# Designing a minibinder for a Bacteroidota thioredoxin family protein

A lone tryptophan sits among the mostly polar and charged side chains of a helical patch on our target, a thioredoxin family protein from Bacteroidota. A 63-residue minibinder faces this patch, chiefly with its second and third helices.

Target sequence: MTFQTYIQQFEQILNEPNPTAPYDNADYLNYTKLNWSRMNRWLKKGEILPHVKEKIQSIQEAQQWIVITEPWCGDASHIVPFIHMMAELNPLIHIDFELRDAEPNRIQDYLTNGGKAIPKLIIKNANGDRMSPIASAMAQDLAVWGPRPAECQVLYQDMHSNQAPFEEVKIKLQNWYNEHRGVEIQEEIAGLL

Starting binder: QNKKGLTREELYRALEAFYLAMRAAGLLFSDIAQDAWEALVEELGMTESEAEELMLEVMRENQ

Here is the predicted structure of the unmutated complex.
Amino acid sequence: MTFQTYIQQFEQILNEPNPTAPYDNADYLNYTKLNWSRMNRWLKKGEILPHVKEKIQSIQEAQQWIVITEPWCGDASHIVPFIHMMAELNPLIHIDFELRDAEPNRIQDYLTNGGKAIPKLIIKNANGDRMSPIASAMAQDLAVWGPRPAECQVLYQDMHSNQAPFEEVKIKLQNWYNEHRGVEIQEEIAGLL
Amino acid sequence: QNKKGLTREELYRALEAFYLAMRAAGLLFSDIAQDAWEALVEELGMTESEAEELMLEVMRENQ
Repeated sequence: MTFQTYIQQFEQILNEPNPTAPYDNADYLNYTKLNWSRMNRWLKKGEILPHVKEKIQSIQEAQQWIVITEPWCGDASHIVPFIHMMAELNPLIHIDFELRDAEPNRIQDYLTNGGKAIPKLIIKNANGDRMSPIASAMAQDLAVWGPRPAECQVLYQDMHSNQAPFEEVKIKLQNWYNEHRGVEIQEEIAGLL
Repeated sequence: QNKKGLTREELYRALEAFYLAMRAAGLLFSDIAQDAWEALVEELGMTESEAEELMLEVMRENQ
């Protein structure tokens, strides 16, 4: 789906009077509401680093970017807006968004330590401006990135090893993203290009 | 620390009153969330993390 379609589905979830799973769980829905605010803030206030902008604008061959995400994912609320803004810098980048738990279930081919960790960015080579389903299936992976910047992943692993409560883990990761302002997200992805 | 010197309790009550008033006016959450966020962070000078915790608390108490 396009980013605009992803945003429309996100907004429909927030405003549905009778939400379906997983959004019938109050905590899922409340975190998804918070993620809407986070993502829109980054879309409005987020800045793309000049050297990252130059790197992306220098790409001369078409690429397909596939983002696997879900509205309920807290990490995705900070990461997806930067991936979108980066892809918008070069018309040779053809970006698509997929829900983890919807067909084609692509996350099964991109597990992190056996888990369905998201967000996930898959960068593929492309032939021309648009890829057919057959051409997309034959395309080679140039890079895979996610679910988190390396420093943020170390923070997550340290808290998990210390058996930190789930709420404490969420707060610490959100503080990290808010303080770091997308710098490591951009530098790590650009380093793969 | 916020620009107005408000306590967390005062901020909670103000945000709760705002949230309930907007909901009573029939506004969609997607319409009001950005205005609430901008008020807490940009006008009142809360950190993003403090504003997130406060918004989550208000939502949990007013489902």

All structures and outcomes here are computational predictions, not measurements. Each mutation is made in the binder and compared with the working design, the best one so far.

## 1. Glu52Tyr

Binder Glu52, in helix 3, lies against the target's Leu34, forms a salt bridge with Arg38 and hydrogen bonds to Asn178. Introduced into the binder, Glu52Tyr gives a predicted affinity that is severely compromised. No reliable binding arrangement emerges. A bulky, neutral ring probably cannot replace the charge pairing with Arg38.

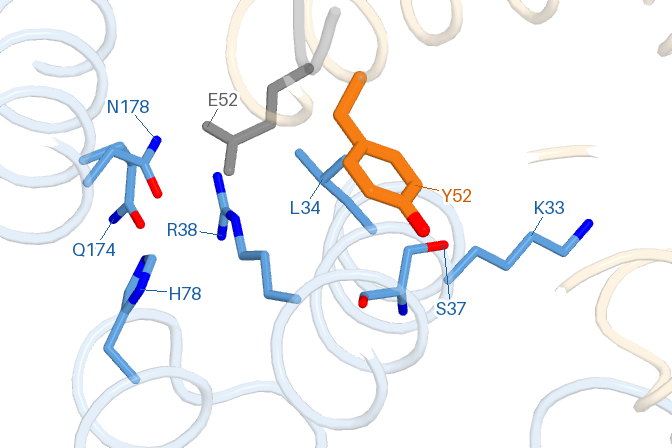
Glu52Tyr laid onto the earlier pose near target Leu34, Arg38 and Asn178, with the old side chain gray, the new one orange and target residues blue. Here and below, any dashes link polar atoms that lie close in one sampled model; a bond that most other predictions lack is treated as absent in the text.

## 2. Ala33Leu

Binder Ala33, in helix 2, only grazes the target's Trp36 and Ser37. By the model's reckoning, the Ala33Leu variant is about as good a binder as the working design. The leucine reaches target Lys33, and binder Met55 meets target Leu34. The added nonpolar contact seems to buy little, and alanine stays.

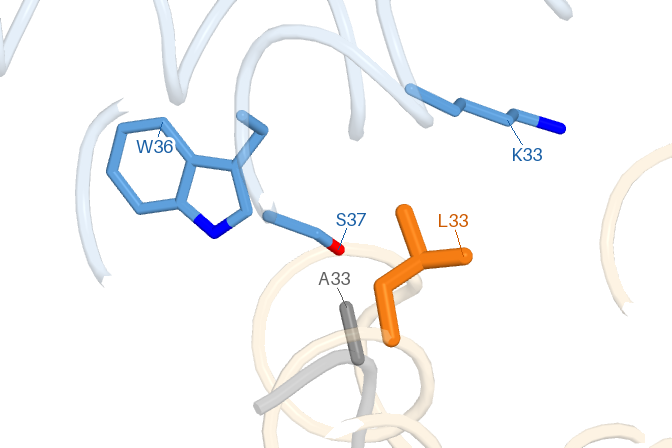
Ala33Leu with target Lys33, Trp36 and Ser37.

## 3. Leu56Ser

Binder Leu56, in helix 3, rests against the target's Asn30 and Tyr31. Variant Leu56Ser behaves as a compromised binder in the prediction. Its placement becomes uncertain, perhaps because a small, polar serine cannot cover the tyrosine as leucine does.

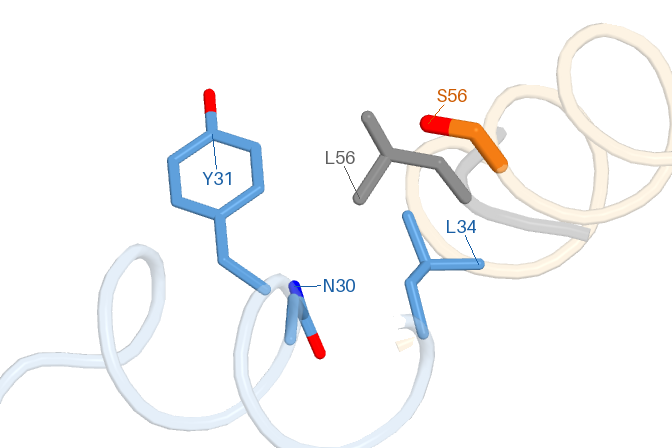
Leu56Ser with target Asn30, Tyr31 and Leu34.

## 4. Glu52Ile

Isoleucine now replaces the binder glutamate that pairs with target Arg38 and Asn178. The Glu52Ile variant is predicted to engage the target far less strongly than the working design does. The model finds no convincing complex. Like tyrosine, isoleucine offers nonpolar surface but no negative charge, suggesting that the acid is what matters.

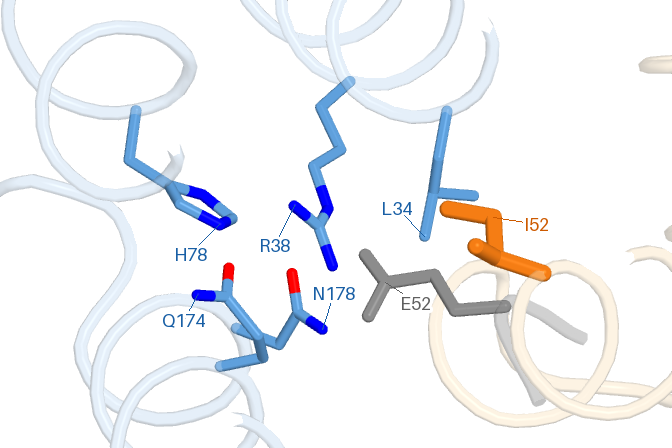
Glu52Ile laid onto the earlier pose near target Leu34, Arg38 and Asn178.

## 5. Leu56Val

Valine takes the place of the binder leucine beside target Asn30 and Tyr31. The Leu56Val variant's modelled grip on the target is looser than before, and its position is again unresolved. Being hydrophobic is apparently not enough: valine and serine both lack leucine's reach, and both are less favorable in a helix.

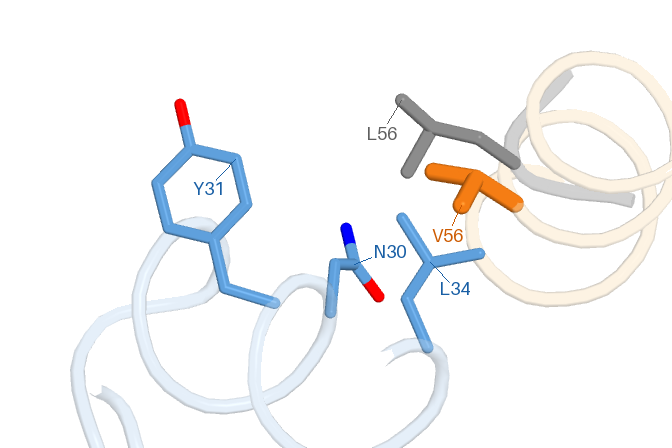
Leu56Val with target Asn30, Tyr31 and Leu34.

## 6. Gln63Lys

Gln63, the binder's last residue, brushes the target's Ala26 and Asn30. In silico, Gln63Lys should lower affinity for the target. The variant cannot be placed with confidence, a result that the glutamine's faint contacts do not explain.

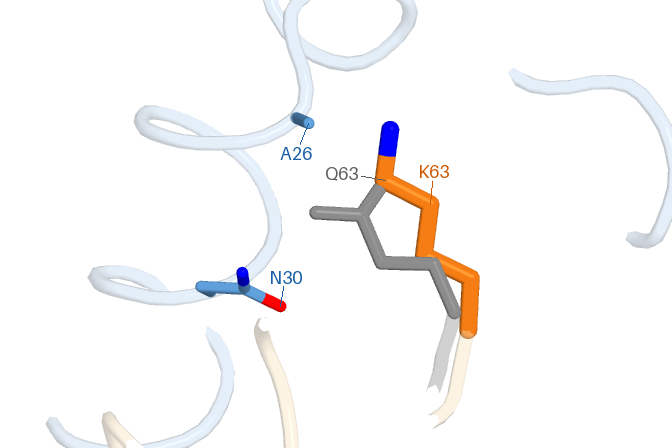
Gln63Lys with target Ala26 and Asn30.

## 7. Met59Asn

Binder Met59, in helix 3, leans on the target's Asn30 and Lys33. With Met59Asn in the binder, predicted affinity is roughly conserved. The shorter asparagine hardly reaches either residue. Binder Arg60 loses its salt bridge to target Asp27 but meets target Asn30, while binder Ser30 gains a backbone hydrogen bond to target Asn15. Gains and losses may cancel, and methionine stays.

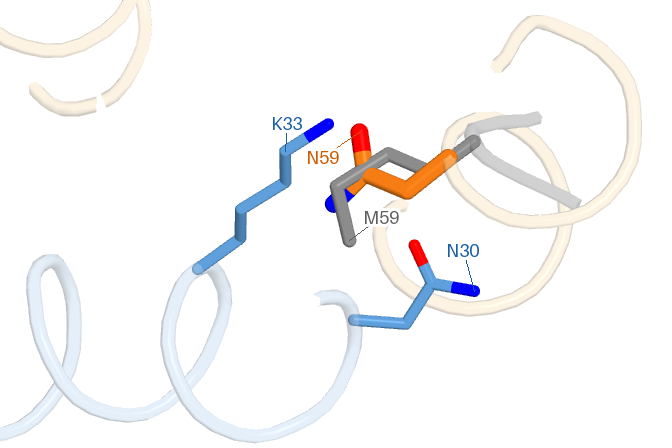
Met59Asn with target Asn30 and Lys33.

## 8. Arg60Ala

Binder Arg60, late in helix 3, forms salt bridges with the target's Asp27 and Glu167. The model rates the Arg60Ala variant a weaker binder than the working design and yields no dependable pose. Alanine cannot pair with either acid, so this end of the helix probably loses an anchor.

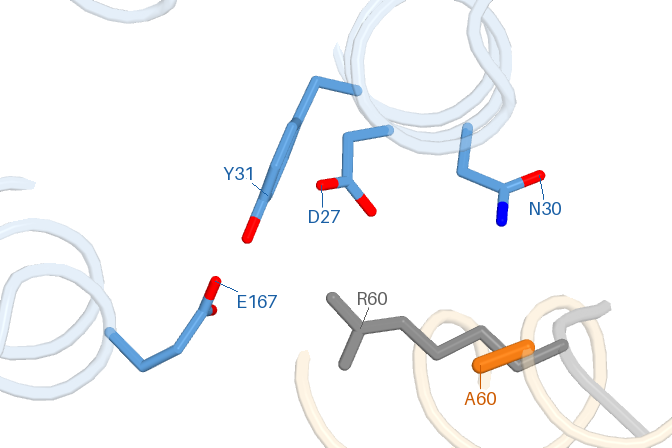
Arg60Ala with target Asp27, Asn30, Tyr31 and Glu167.

## 9. Phe29Met

Binder Phe29, at the start of helix 2, sits against the target's Lys33. Variant Phe29Met behaves as an improved binder in the prediction and becomes the working design. Methionine keeps that contact. Backbone hydrogen bonds now link binder Met29 and Ser30 to target Asn15, and binder Ala33 to target Ser37. In this model, binder Asp31 also escapes the like charge of target Glu11. A flexible side chain may let the helix settle more snugly.

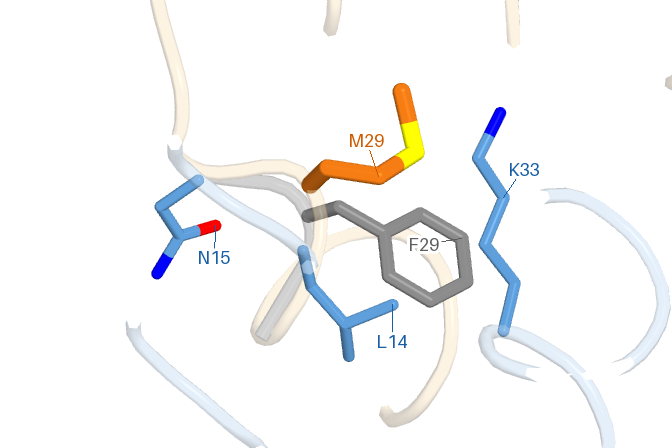
Phe29Met with target Leu14, Asn15 and Lys33.

## 10. Glu52Asp

In the working design, binder Glu52 forms salt bridges with target Arg38 and Arg41 and hydrogen bonds to Asn178. The Glu52Asp variant is expected to engage the target about as strongly as the working design does. Aspartate loses Arg41 but keeps the Arg38 and Asn178 interactions. Set beside tyrosine and isoleucine, this suggests that charge matters more than length. Glutamate is retained.

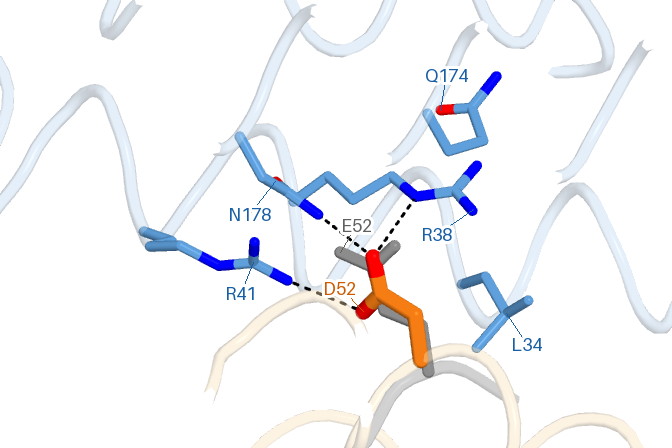
Glu52Asp with target Arg38, Arg41 and Asn178.

## 11. Trp37Tyr

Binder Trp37, in helix 2, lies across the target's Ser37 and Arg41. The Trp37Tyr variant's predicted grip is much tighter than before, and it becomes the working design. Tyrosine keeps the same partners while its neighbors gain some: binder Gln34 meets target Asn40, and binder Val41 touches target Arg41, which also forms a salt bridge with binder Glu42. The smaller ring plausibly lets more of the helix reach the target.

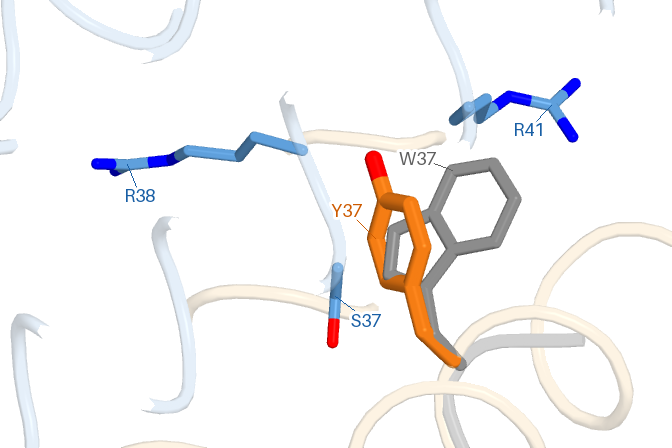
Trp37Tyr with target Ser37, Arg38 and Arg41.

## 12. Leu28Ala

Binder Leu28, in the loop before helix 2, touches the target's Asn15. In silico, Leu28Ala should leave affinity about the same. Alanine makes only glancing contact with Asn15, so leucine's bulk appears to contribute little. The working design keeps leucine.

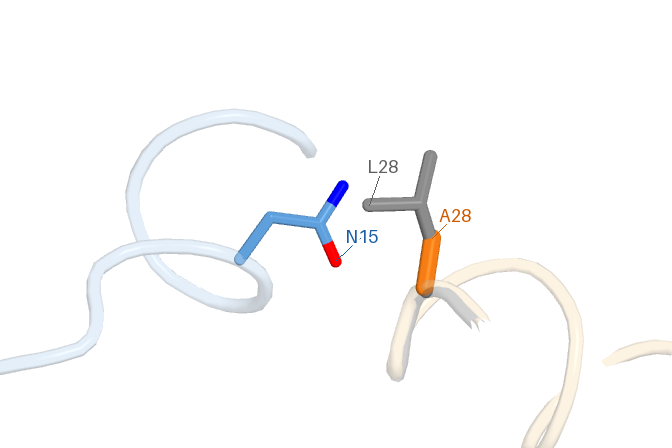
Leu28Ala with target Asn15.

## 13. Met59Tyr

Tyrosine replaces the binder methionine that lies against target Asn30 and Lys33. Introduced into the binder, Met59Tyr sharply compromises the computed affinity. The binder adopts a different pose, with the tyrosine against target Glu167, Glu168 and Ile171. Perhaps a long, rigid side chain with a polar tip fits the original spot poorly.

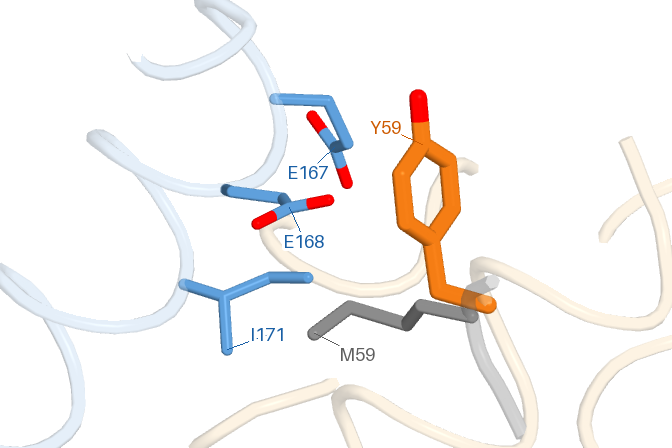
Met59Tyr with target Glu167, Glu168 and Ile171, the old binder laid onto the new pose.

## 14. Leu28Thr

Threonine goes in for the binder's loop leucine next to target Asn15. By the model's reckoning, the Leu28Thr variant is a far weaker binder than the working design. Threonine still touches Asn15, but binder Tyr19 loses a hydrogen bond to target Lys33. Since alanine is tolerated, lost bulk is an unlikely cause. Threonine's branching next to the backbone, or its hydroxyl, may disturb the loop.

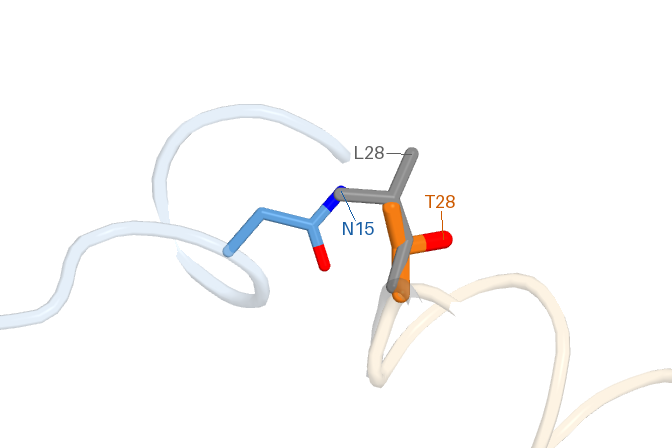
Leu28Thr with target Asn15.

## 15. Ser30Asn

Binder Ser30, in helix 2, nestles against the target's Glu11, Leu14 and Trp36. It hydrogen bonds to Glu11 and Asn15, with backbone hydrogen bonds to Asn15 and Trp36. Variant Ser30Asn is predicted to behave as a compromised binder. Asparagine keeps most of this network but loses the backbone bond to Asn15, and target Leu34 trades contact with binder Glu52 for Leu56 and Met59. The larger side chain may nudge the binder out of its seat.

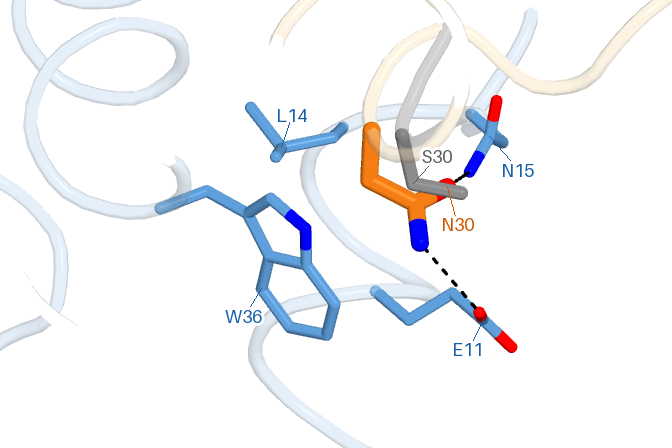
Ser30Asn with target Glu11, Leu14, Asn15 and Trp36.

## 16. Met59Phe

Phenylalanine now replaces binder Met59, beside target Asn30 and Lys33. In the model, the Met59Phe variant engages the target more strongly than the working design does, and it is carried forward. The ring keeps both partners and binder Leu56 gains contact with target Asn30, although binder Arg60 loses its salt bridge to target Asp27. A flat, nonpolar face probably covers this spot well. Tyrosine differs only by its hydroxyl, which points to that group as the problem in Met59Tyr.

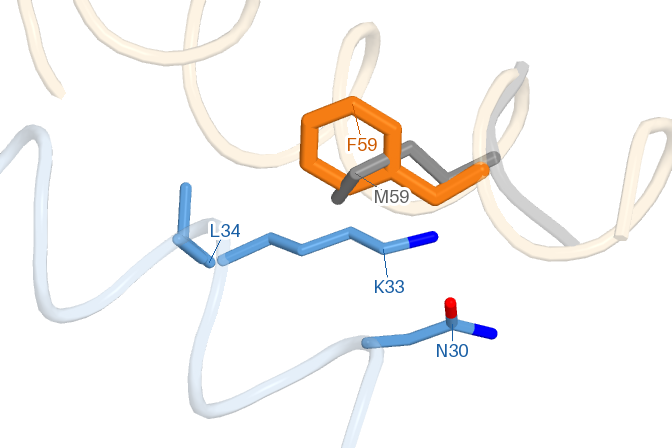
Met59Phe with target Asn30, Lys33 and Leu34.

## What this target wants

The best design overall is Phe29Met + Trp37Tyr + Met59Phe. It has a confidently modelled interface and is predicted to bind far better than the starting binder.

Final binder: QNKKGLTREELYRALEAFYLAMRAAGLLMSDIAQDAYEALVEELGMTESEAEELMLEVFRENQ

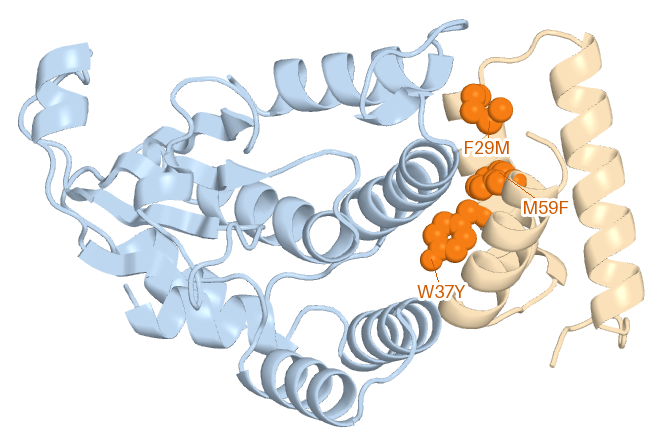
The final complex, with the target pale blue, the binder pale orange and side chains that differ from the start as orange spheres.

On binder helix 3, the predictions favor an acid at 52, facing target Arg38 and Asn178, and arginine at 60, which keeps its salt bridge to target Glu167. Between them, they favor leucine at 56 against target Tyr31 and phenylalanine at 59 against target Asn30 and Lys33. Binder Glu48 and Ser49 add polar contacts but were never varied.

On helix 2, they favor flexible methionine at 29, a small serine at 30 bonding to target Glu11 and Asn15 beside Trp36, and tyrosine at 37 against target Ser37 and Arg41. Tyrosine in place of the larger tryptophan gives the biggest predicted gain.

Alanine at binder position 28 and leucine at 33 make little predicted difference. The predictions argue against uncharged replacements at 52, shorter side chains at 56, alanine at 60, tyrosine at 59, threonine at 28, asparagine at 30 and, for reasons that remain unclear, lysine at 63.